The binder covers a long stretch of a GNAT-family acetyltransferase domain from Olsenella profusa. This surface runs from a group of strands, along an exposed helix, to segments near both ends of the target chain. The binder is an 80-residue helical miniprotein.

Target sequence: MGDVRVRMAQPEDAGQLVDIYAFYVRKTAVCYDTVVPSVDECAECMARILRHYPYLVAQDGATGTLLGYAHTGRLNWRAGYDWSAETTIYLRPDTRGRGVGRRLYDALEGVSQAQGILSLNACVACTQREDEYLTNASPRFHERMGFRRVGVFHQCACKFGRWYDMVWMEKMIGEHRADPAAVRPAAALAPSELAAAGLWMGEGA

Starting binder sequence: SKLSEFSLYKNLSEEEKAESFLYWAAFWKKFNKKVARKILRQALKRVPSESAERFYELAKKVPGLDEEDLSIIRDFIKSR

Predicted starting complex, target first:
Amino acid sequence: MGDVRVRMAQPEDAGQLVDIYAFYVRKTAVCYDTVVPSVDECAECMARILRHYPYLVAQDGATGTLLGYAHTGRLNWRAGYDWSAETTIYLRPDTRGRGVGRRLYDALEGVSQAQGILSLNACVACTQREDEYLTNASPRFHERMGFRRVGVFHQCACKFGRWYDMVWMEKMIGEHRADPAAVRPAAALAPSELAAAGLWMGEGA
Amino acid sequence: SKLSEFSLYKNLSEEEKAESFLYWAAFWKKFNKKVARKILRQALKRVPSESAERFYELAKKVPGLDEEDLSIIRDFIKSR
Repeated sequence: MGDVRVRMAQPEDAGQLVDIYAFYVRKTAVCYDTVVPSVDECAECMARILRHYPYLVAQDGATGTLLGYAHTGRLNWRAGYDWSAETTIYLRPDTRGRGVGRRLYDALEGVSQAQGILSLNACVACTQREDEYLTNASPRFHERMGFRRVGVFHQCACKFGRWYDMVWMEKMIGEHRADPAAVRPAAALAPSELAAAGLWMGEGA
Repeated sequence: SKLSEFSLYKNLSEEEKAESFLYWAAFWKKFNKKVARKILRQALKRVPSESAERFYELAKKVPGLDEEDLSIIRDFIKSR
């Protein structure tokens, strides 16, 4: 039950984000990175993404602890892909099952819809044989959030001496009209539009 | 994500990185001026001394930054 706030990221969030990501890098095959980024590298990446895309954190209002984060990014550099975005989400391991992932993805979708994004795409680690490093929890979570499977790259990544798969998943979040409006950068959205997507806007005073 | 979000940004110049923080500060001006100022100081930390005047000229063109913000940048440049 705590007071959980979903908001835009700040540079000071980078330390806790690296701590969240580091767990997945070091102990799991949920991601295929093997090197944990520095706090400065994380903040720089956040800054770059925020030029055009939302970068959201879920924060416990009582403790200030970040419970997870989610952001979109460009699916492909070619202009024809402008209406599609790739999603990323990571939760603190001890907060899974509390609805934080749904809160983050609902807000991310709301901001993406306000931008004029028409589809979300997720690239998710998966396996035909679950082990101590990877279960198919994330693909199932994405399905619960309304993503559907598109295709699988089998044995495309090696970590911990084992081969894992990658599934591409998609969610349609708008109508693919013949004359789509240009996508707006997240930074161009008004505070009211962000609030309507469910973002906590601060106490104001 | 199919690519590490962190590795995609390793080849940017320090000036390009600082620019991204500057836009981040401008974005936060819509929500919280104190947070925006903290982000502005982060941008300044990333500006090489030899790029300071170019950075100031860039900042003058960023929508949402006001004269108080620019004064902070000038003072930082002067102090270096």

All structures and binding effects described here are computed, and none comes from a measurement. Each candidate mutates the binder and is compared with the baseline, the best design up to that point.

## Candidate 1

Glu5Phe/Trp24Tyr alters the binder's first two helices. Glu5 hydrogen-bonds to target Tyr55 and touches His71, while Trp24 lies against target Ala9, Gln10, Pro11, Met46, Ala47 and Leu50, hydrogen-bonding to the Ala9 backbone. With these mutations, the binder is expected to bind much less tightly. No reliable pose emerges. Tyrosine may fill the tryptophan's broad site poorly, but either mutation could be responsible.

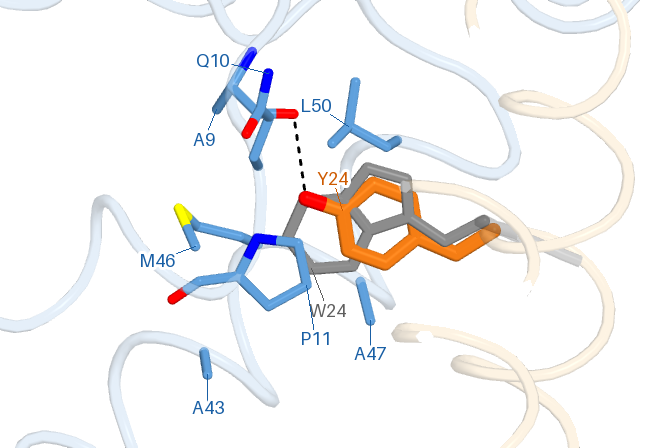
Trp24Tyr near target Ala9, Pro11, Met46 and Leu50, with the old side chain gray, the new one orange and target residues blue. Only one of the repeated predictions is pictured each time, with dashes for its possible hydrogen bonds; the text follows the consensus of the predictions, so the two can differ.

## Candidate 2

Phe27Met/Lys30Asn changes the second helix, where Phe27 touches target Met8, Ala187 and Leu194, and Lys30 hydrogen-bonds to the backbone of target Ala187 and Leu189. Swap these in and the design ends up a stronger predicted binder, becoming the baseline. Met27 contacts target Met8, Leu50 and Ala187, and Asn30 rests on Pro191. Flexible methionine may fit this nonpolar patch better than a rigid ring, though its effect is not isolated.

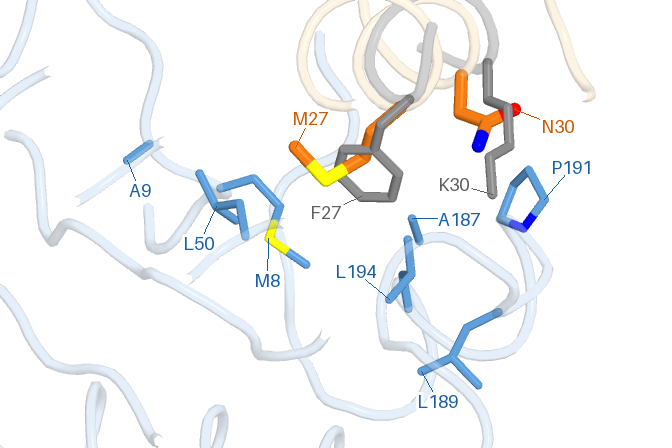
Phe27Met/Lys30Asn beside target Met8, Leu50, Ala187 and Pro191.

## Candidate 3

In Trp28Tyr/Lys45Glu, the tryptophan being replaced covers target Met8, Ala9 and Gln10 and hydrogen-bonds to the Ala9 backbone; Lys45, in the third helix, has no lasting target contact. The variant is predicted to bind more strongly and becomes the baseline. Tyr28 still touches target Met8 and Gln10, but now hydrogen-bonds to the Met8 backbone. Its hydroxyl may suit this strand edge, although Glu45, also out of contact, could help indirectly.

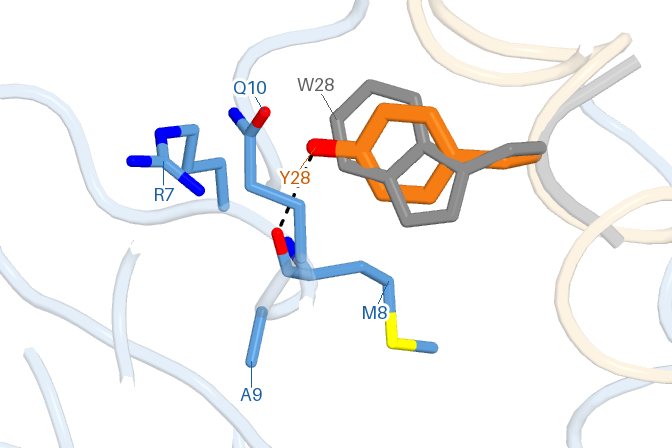
Trp28Tyr next to target Met8, Ala9 and Gln10.

## Candidate 4

Lys2Trp/Ile39Trp adds two bulky rings. Lys2, in the binder's opening loop, shares a backbone hydrogen bond with target Glu86, and Ile39, in the third helix, leans on target Pro11. With this pair, binding is expected to be far weaker. The model finds no dependable placement, perhaps because one or both rings lack room.

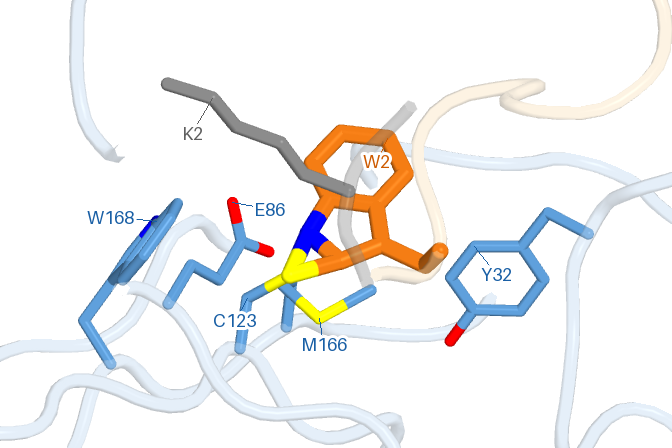
Lys2Trp near target Glu86, Cys123, Met166 and Trp168.

## Candidate 5

Ser1Met/Ile39Trp changes the same Pro11 contact, along with Ser1, whose backbone hydrogen-bonds to that of target Cys123. The design ends up a much weaker predicted binder, again without a credible pose. The shared Trp39 is the natural suspect, suggesting limited space beside target Pro11, but it is never tested alone.

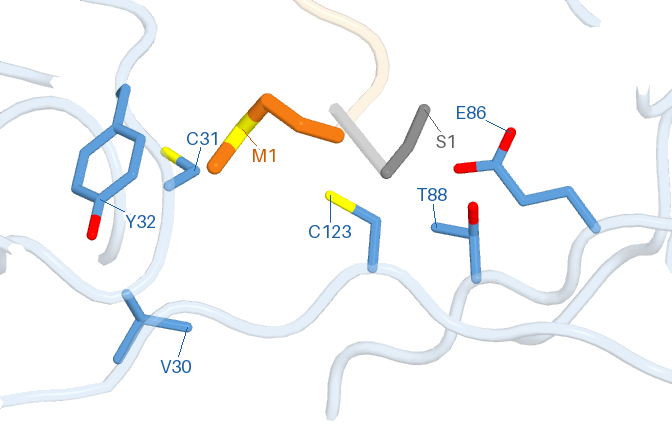
Ser1Met near target Glu86, Thr88 and Cys123.

## Candidate 6

Lys17Leu/Glu19Ala removes two charges from the second helix. Lys17 forms a salt bridge with target Glu44, while Glu19 only grazes target Arg51. In the model, this variant binds less strongly than the baseline. Leu17 meets target Asp40, Ala19 makes no lasting contact, and binder Glu14 comes close to the like-charged Asp40. An acidic patch probably prefers lysine to leucine.

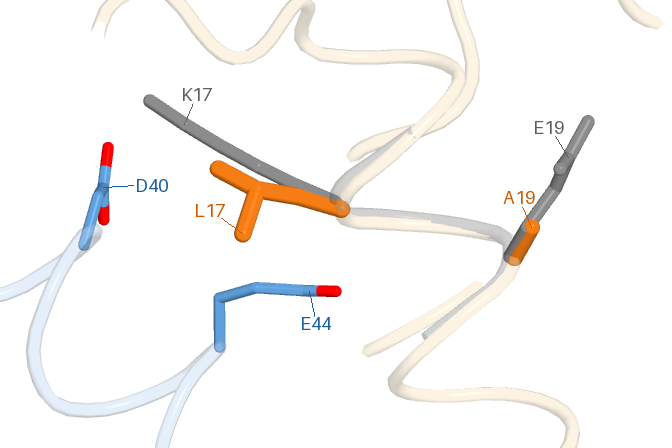
Lys17Leu/Glu19Ala with target Asp40 and Glu44, the old binder laid onto the new pose.

## Candidate 7

Lys2His/Ser20Glu replaces the lysine beside target Glu86 and a serine that touches target Ala47 and hydrogen-bonds to Arg51. With these changes, the binder is expected to bind less tightly. Yet His2 hydrogen-bonds to target Glu86, and Glu20 forms salt bridges with target Arg48 and Arg51. The contacts do not explain the loss, though in general exposed salt bridges may not repay the cost of displacing water.

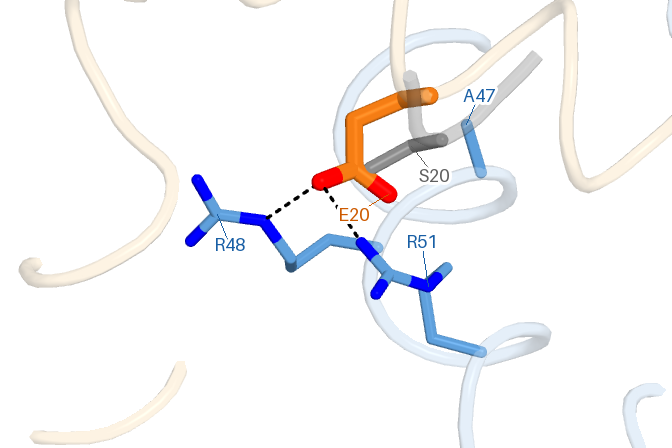
Ser20Glu facing target Ala47, Arg48 and Arg51.

## Candidate 8

Lys17Pro/Phe31Tyr alters the lysine paired with target Glu44 and a ring nestled against target Met8, Leu194 and Met201. The result is a far weaker predicted binder. Pro17 touches Glu44 without a salt bridge, and Tyr31 loses Met8. Proline may strain the helix, and the added hydroxyl may be unwelcome among nonpolar side chains.

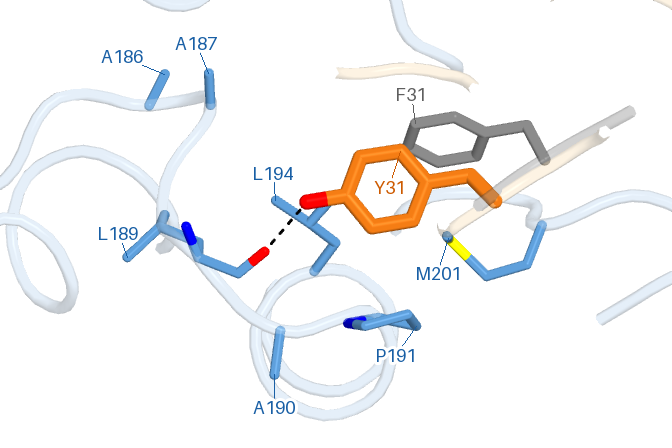
Phe31Tyr near target Pro191, Leu194 and Met201.

## Candidate 9

Glu5Tyr/Asn30Lys replaces a glutamate now hydrogen-bonded to target His71 and an asparagine resting on target Pro191. This variant is predicted to bind more strongly and becomes the baseline. Tyr5 spreads over target Ile49, His71 and Gly73. The restored Lys30 keeps Pro191 and hydrogen-bonds to the backbone of target Ala187 and Leu189, while binder Lys2 gains a salt bridge to Glu86. Both the ring's wider coverage and lysine's reach plausibly contribute.

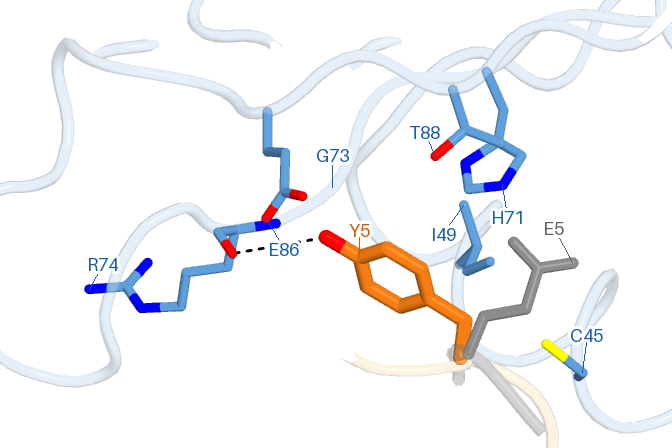
Glu5Tyr beside target Ile49, His71 and Gly73.

## Candidate 10

Phe21Ser/Lys30Phe changes that lysine, with its two backbone partners, and Phe21, which sits on target Pro11, Ala43, Glu44 and Ala47. With both mutations, the binder is expected to bind much less tightly. No convincing pose remains. Serine probably leaves the nonpolar patch uncovered, and a phenylalanine side chain cannot donate lysine's hydrogen bonds.

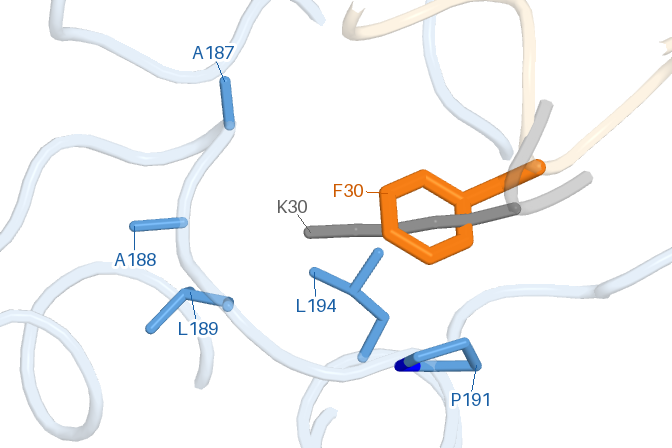
Lys30Phe near target Ala187, Leu189 and Pro191.

## Candidate 11

Ser20Thr/Tyr28Arg alters the hydrogen-bond partners of target Arg51 and the Met8 backbone, respectively. Swap these in and predicted binding ends up far weaker. The model cannot place the binder reliably. Branched threonine may crowd the target helix, or arginine may be a poor substitute for the ring.

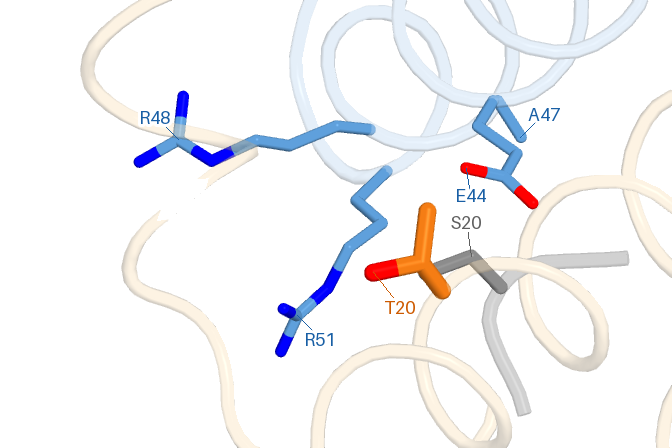
Ser20Thr near target Ala47, Arg48 and Arg51.

## Candidate 12

Lys2Val/Phe21Val replaces the ring over target Pro11 and Ala47, and a lysine that pairs with target Glu86 and lies along Cys123, Met166 and Trp168. In the model, this variant binds much less strongly. Val2 finds a cluster including target Tyr32, Cys123 and Val124 but lacks the salt bridge, and Val21 has no lasting contact. Valine seems too short to do the phenylalanine's job.

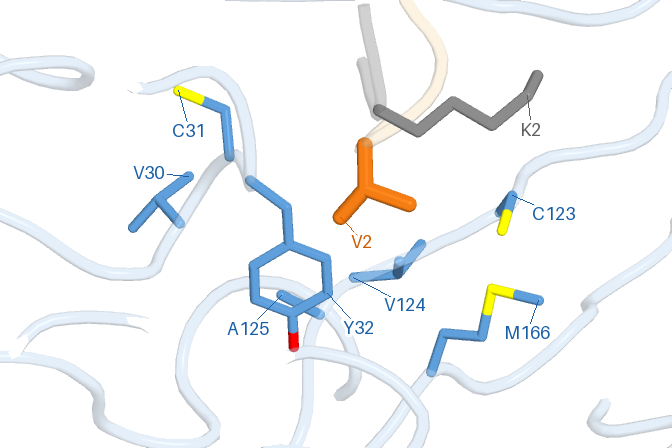
Lys2Val near target Tyr32, Cys123, Val124 and Met166, the old binder laid onto the new pose.

## Candidate 13

Phe21Tyr/Tyr28Arg changes two rings, one bridging target Pro11 and the exposed helix, the other on target Met8 and Gln10. With this pair, binding is expected to be far weaker. Binder Tyr21 keeps Pro11 and Ala47 but loses Ala43 and Glu44. Arg28 hydrogen-bonds to target Met8 and Gln10 and pairs with Glu203, yet approaches the positive Arg7. Repulsion there would also fit candidate 11, although neither isolates the arginine.

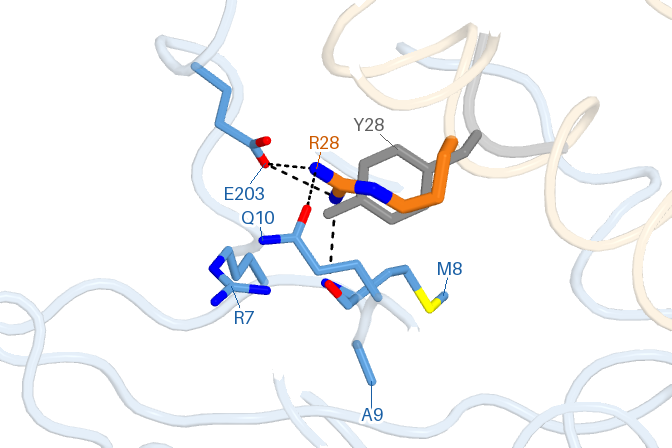
Tyr28Arg among target Arg7, Met8, Gln10 and Glu203.

## Candidate 14

Tyr9Leu/Trp24Pro replaces a first-helix tyrosine lying on target Cys45, Arg48 and Ile49, and the tryptophan spanning target Ala9 to Leu50. The design ends up a weaker predicted binder. Leu9 shifts to target Glu41, Glu44 and Cys45, while Pro24 retains only Ala47 and Leu50. Lost packing and the missing Ala9 hydrogen bond are likely costs, though they leave unexplained why the drop is milder than in candidate 1.

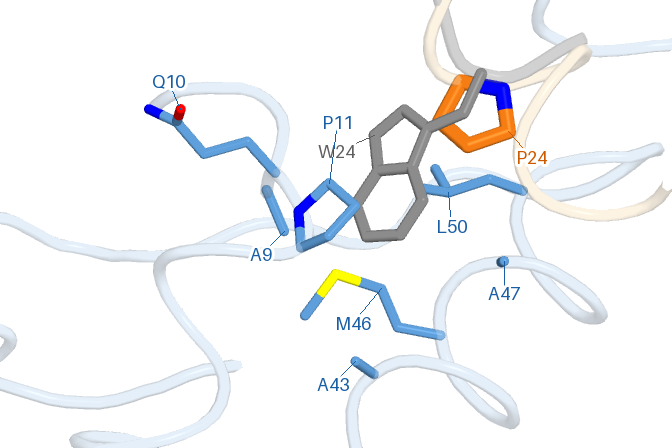
Trp24Pro near target Ala9, Pro11, Ala47 and Leu50.

## Candidate 15

Ser1Gln/Phe6Trp changes a serine hydrogen-bonded to target Glu86 and Cys123, and a first-helix ring touching target Tyr21, Pro37, Cys42 and Cys45. This variant is predicted to bind about as strongly as the baseline, which stays in place. Gln1 makes no lasting contact, and Trp6 touches target Pro37, Glu41 and Cys45. Ser1's bonds appear dispensable, unless the larger ring compensates.

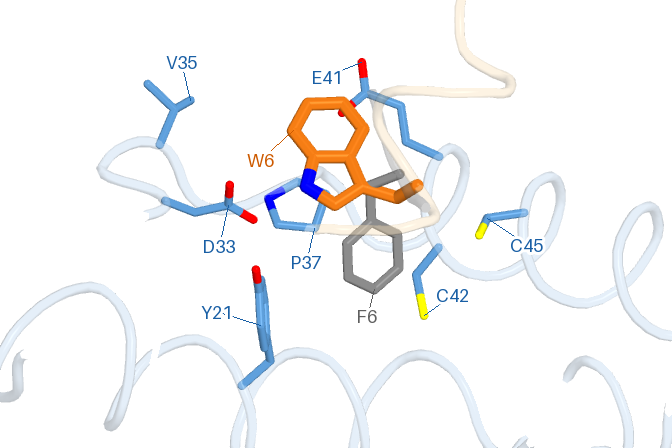
Phe6Trp beside target Tyr21, Pro37, Glu41 and Cys45.

## Candidate 16

Phe6Ile/Leu12Thr shrinks that same ring and replaces a loop leucine resting on target Arg48. With these mutations, the binder is expected to bind about as tightly, and the baseline is kept. Ile6 holds target Pro37 and Cys45, while Thr12 loses contact. All three residues tried at position 6 reach those two partners, so nonpolar cover there may be enough.

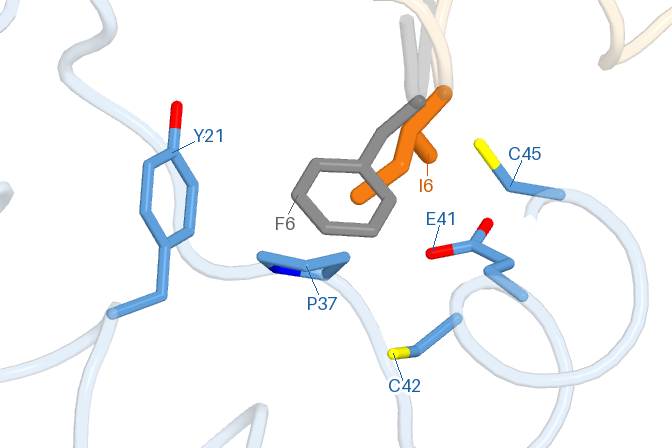
Phe6Ile near target Pro37 and Cys45.

## Candidate 17

Tyr5Ile/Lys30Ser replaces the ring on target Ile49, His71 and Gly73, and the lysine bonded to the backbone of target Ala187 and Leu189. The design ends up a weaker predicted binder. Ile5 touches only target Cys45 and Ile49, and Ser30 merely brushes nearby residues such as Pro191. Both replacements seem to lack the reach of the originals.

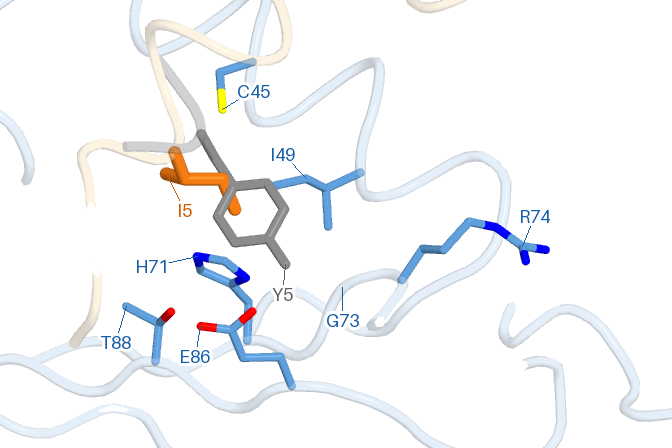
Tyr5Ile near target Cys45, Ile49, His71 and Gly73.

## What the target wants

The best design is candidate 9, which carries Glu5Tyr/Phe27Met/Trp28Tyr/Lys45Glu, with Lys30 as in the start. It is predicted to bind far more strongly than the starting binder, with a confidently modelled interface.

Final binder sequence: SKLSYFSLYKNLSEEEKAESFLYWAAMYKKFNKKVARKILRQALERVPSESAERFYELAKKVPGLDEEDLSIIRDFIKSR

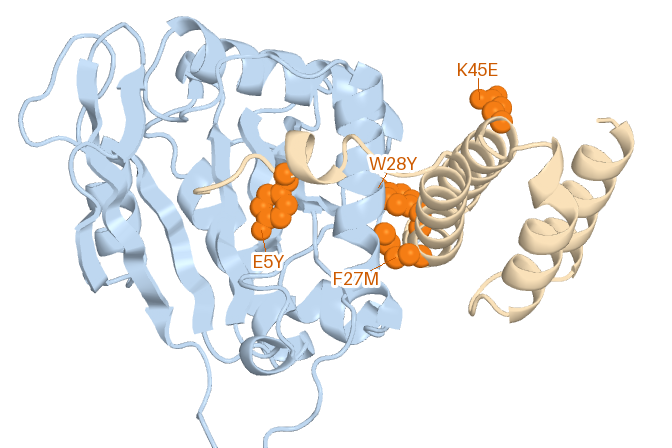
The final complex, with the target pale blue, the binder pale orange and side chains that differ from the start as orange spheres.

Because mutations come in pairs, preferences at single positions remain inferences. The predictions favor a largely nonpolar face on the binder's second helix: Phe21 and Trp24 over target Pro11 and Ala47, Met27 and Tyr28 against target Met8, and Phe31 by target Leu194 and Met201. In the first helix, they favor tyrosines at 5 and 9 around target Ile49, while position 6 accepts varied nonpolar side chains.

Around this core, the predictions favor binder Lys2 near target Glu86, Lys17 opposite Glu44, a small Ser20 by Arg51, and Lys30 reaching the backbone of Ala187 and Leu189. Binder positions 1 and 12 look tolerant. The changes to avoid, on this computed evidence, are small side chains at 21, proline in the second helix, arginine at 28 and tryptophan at 39.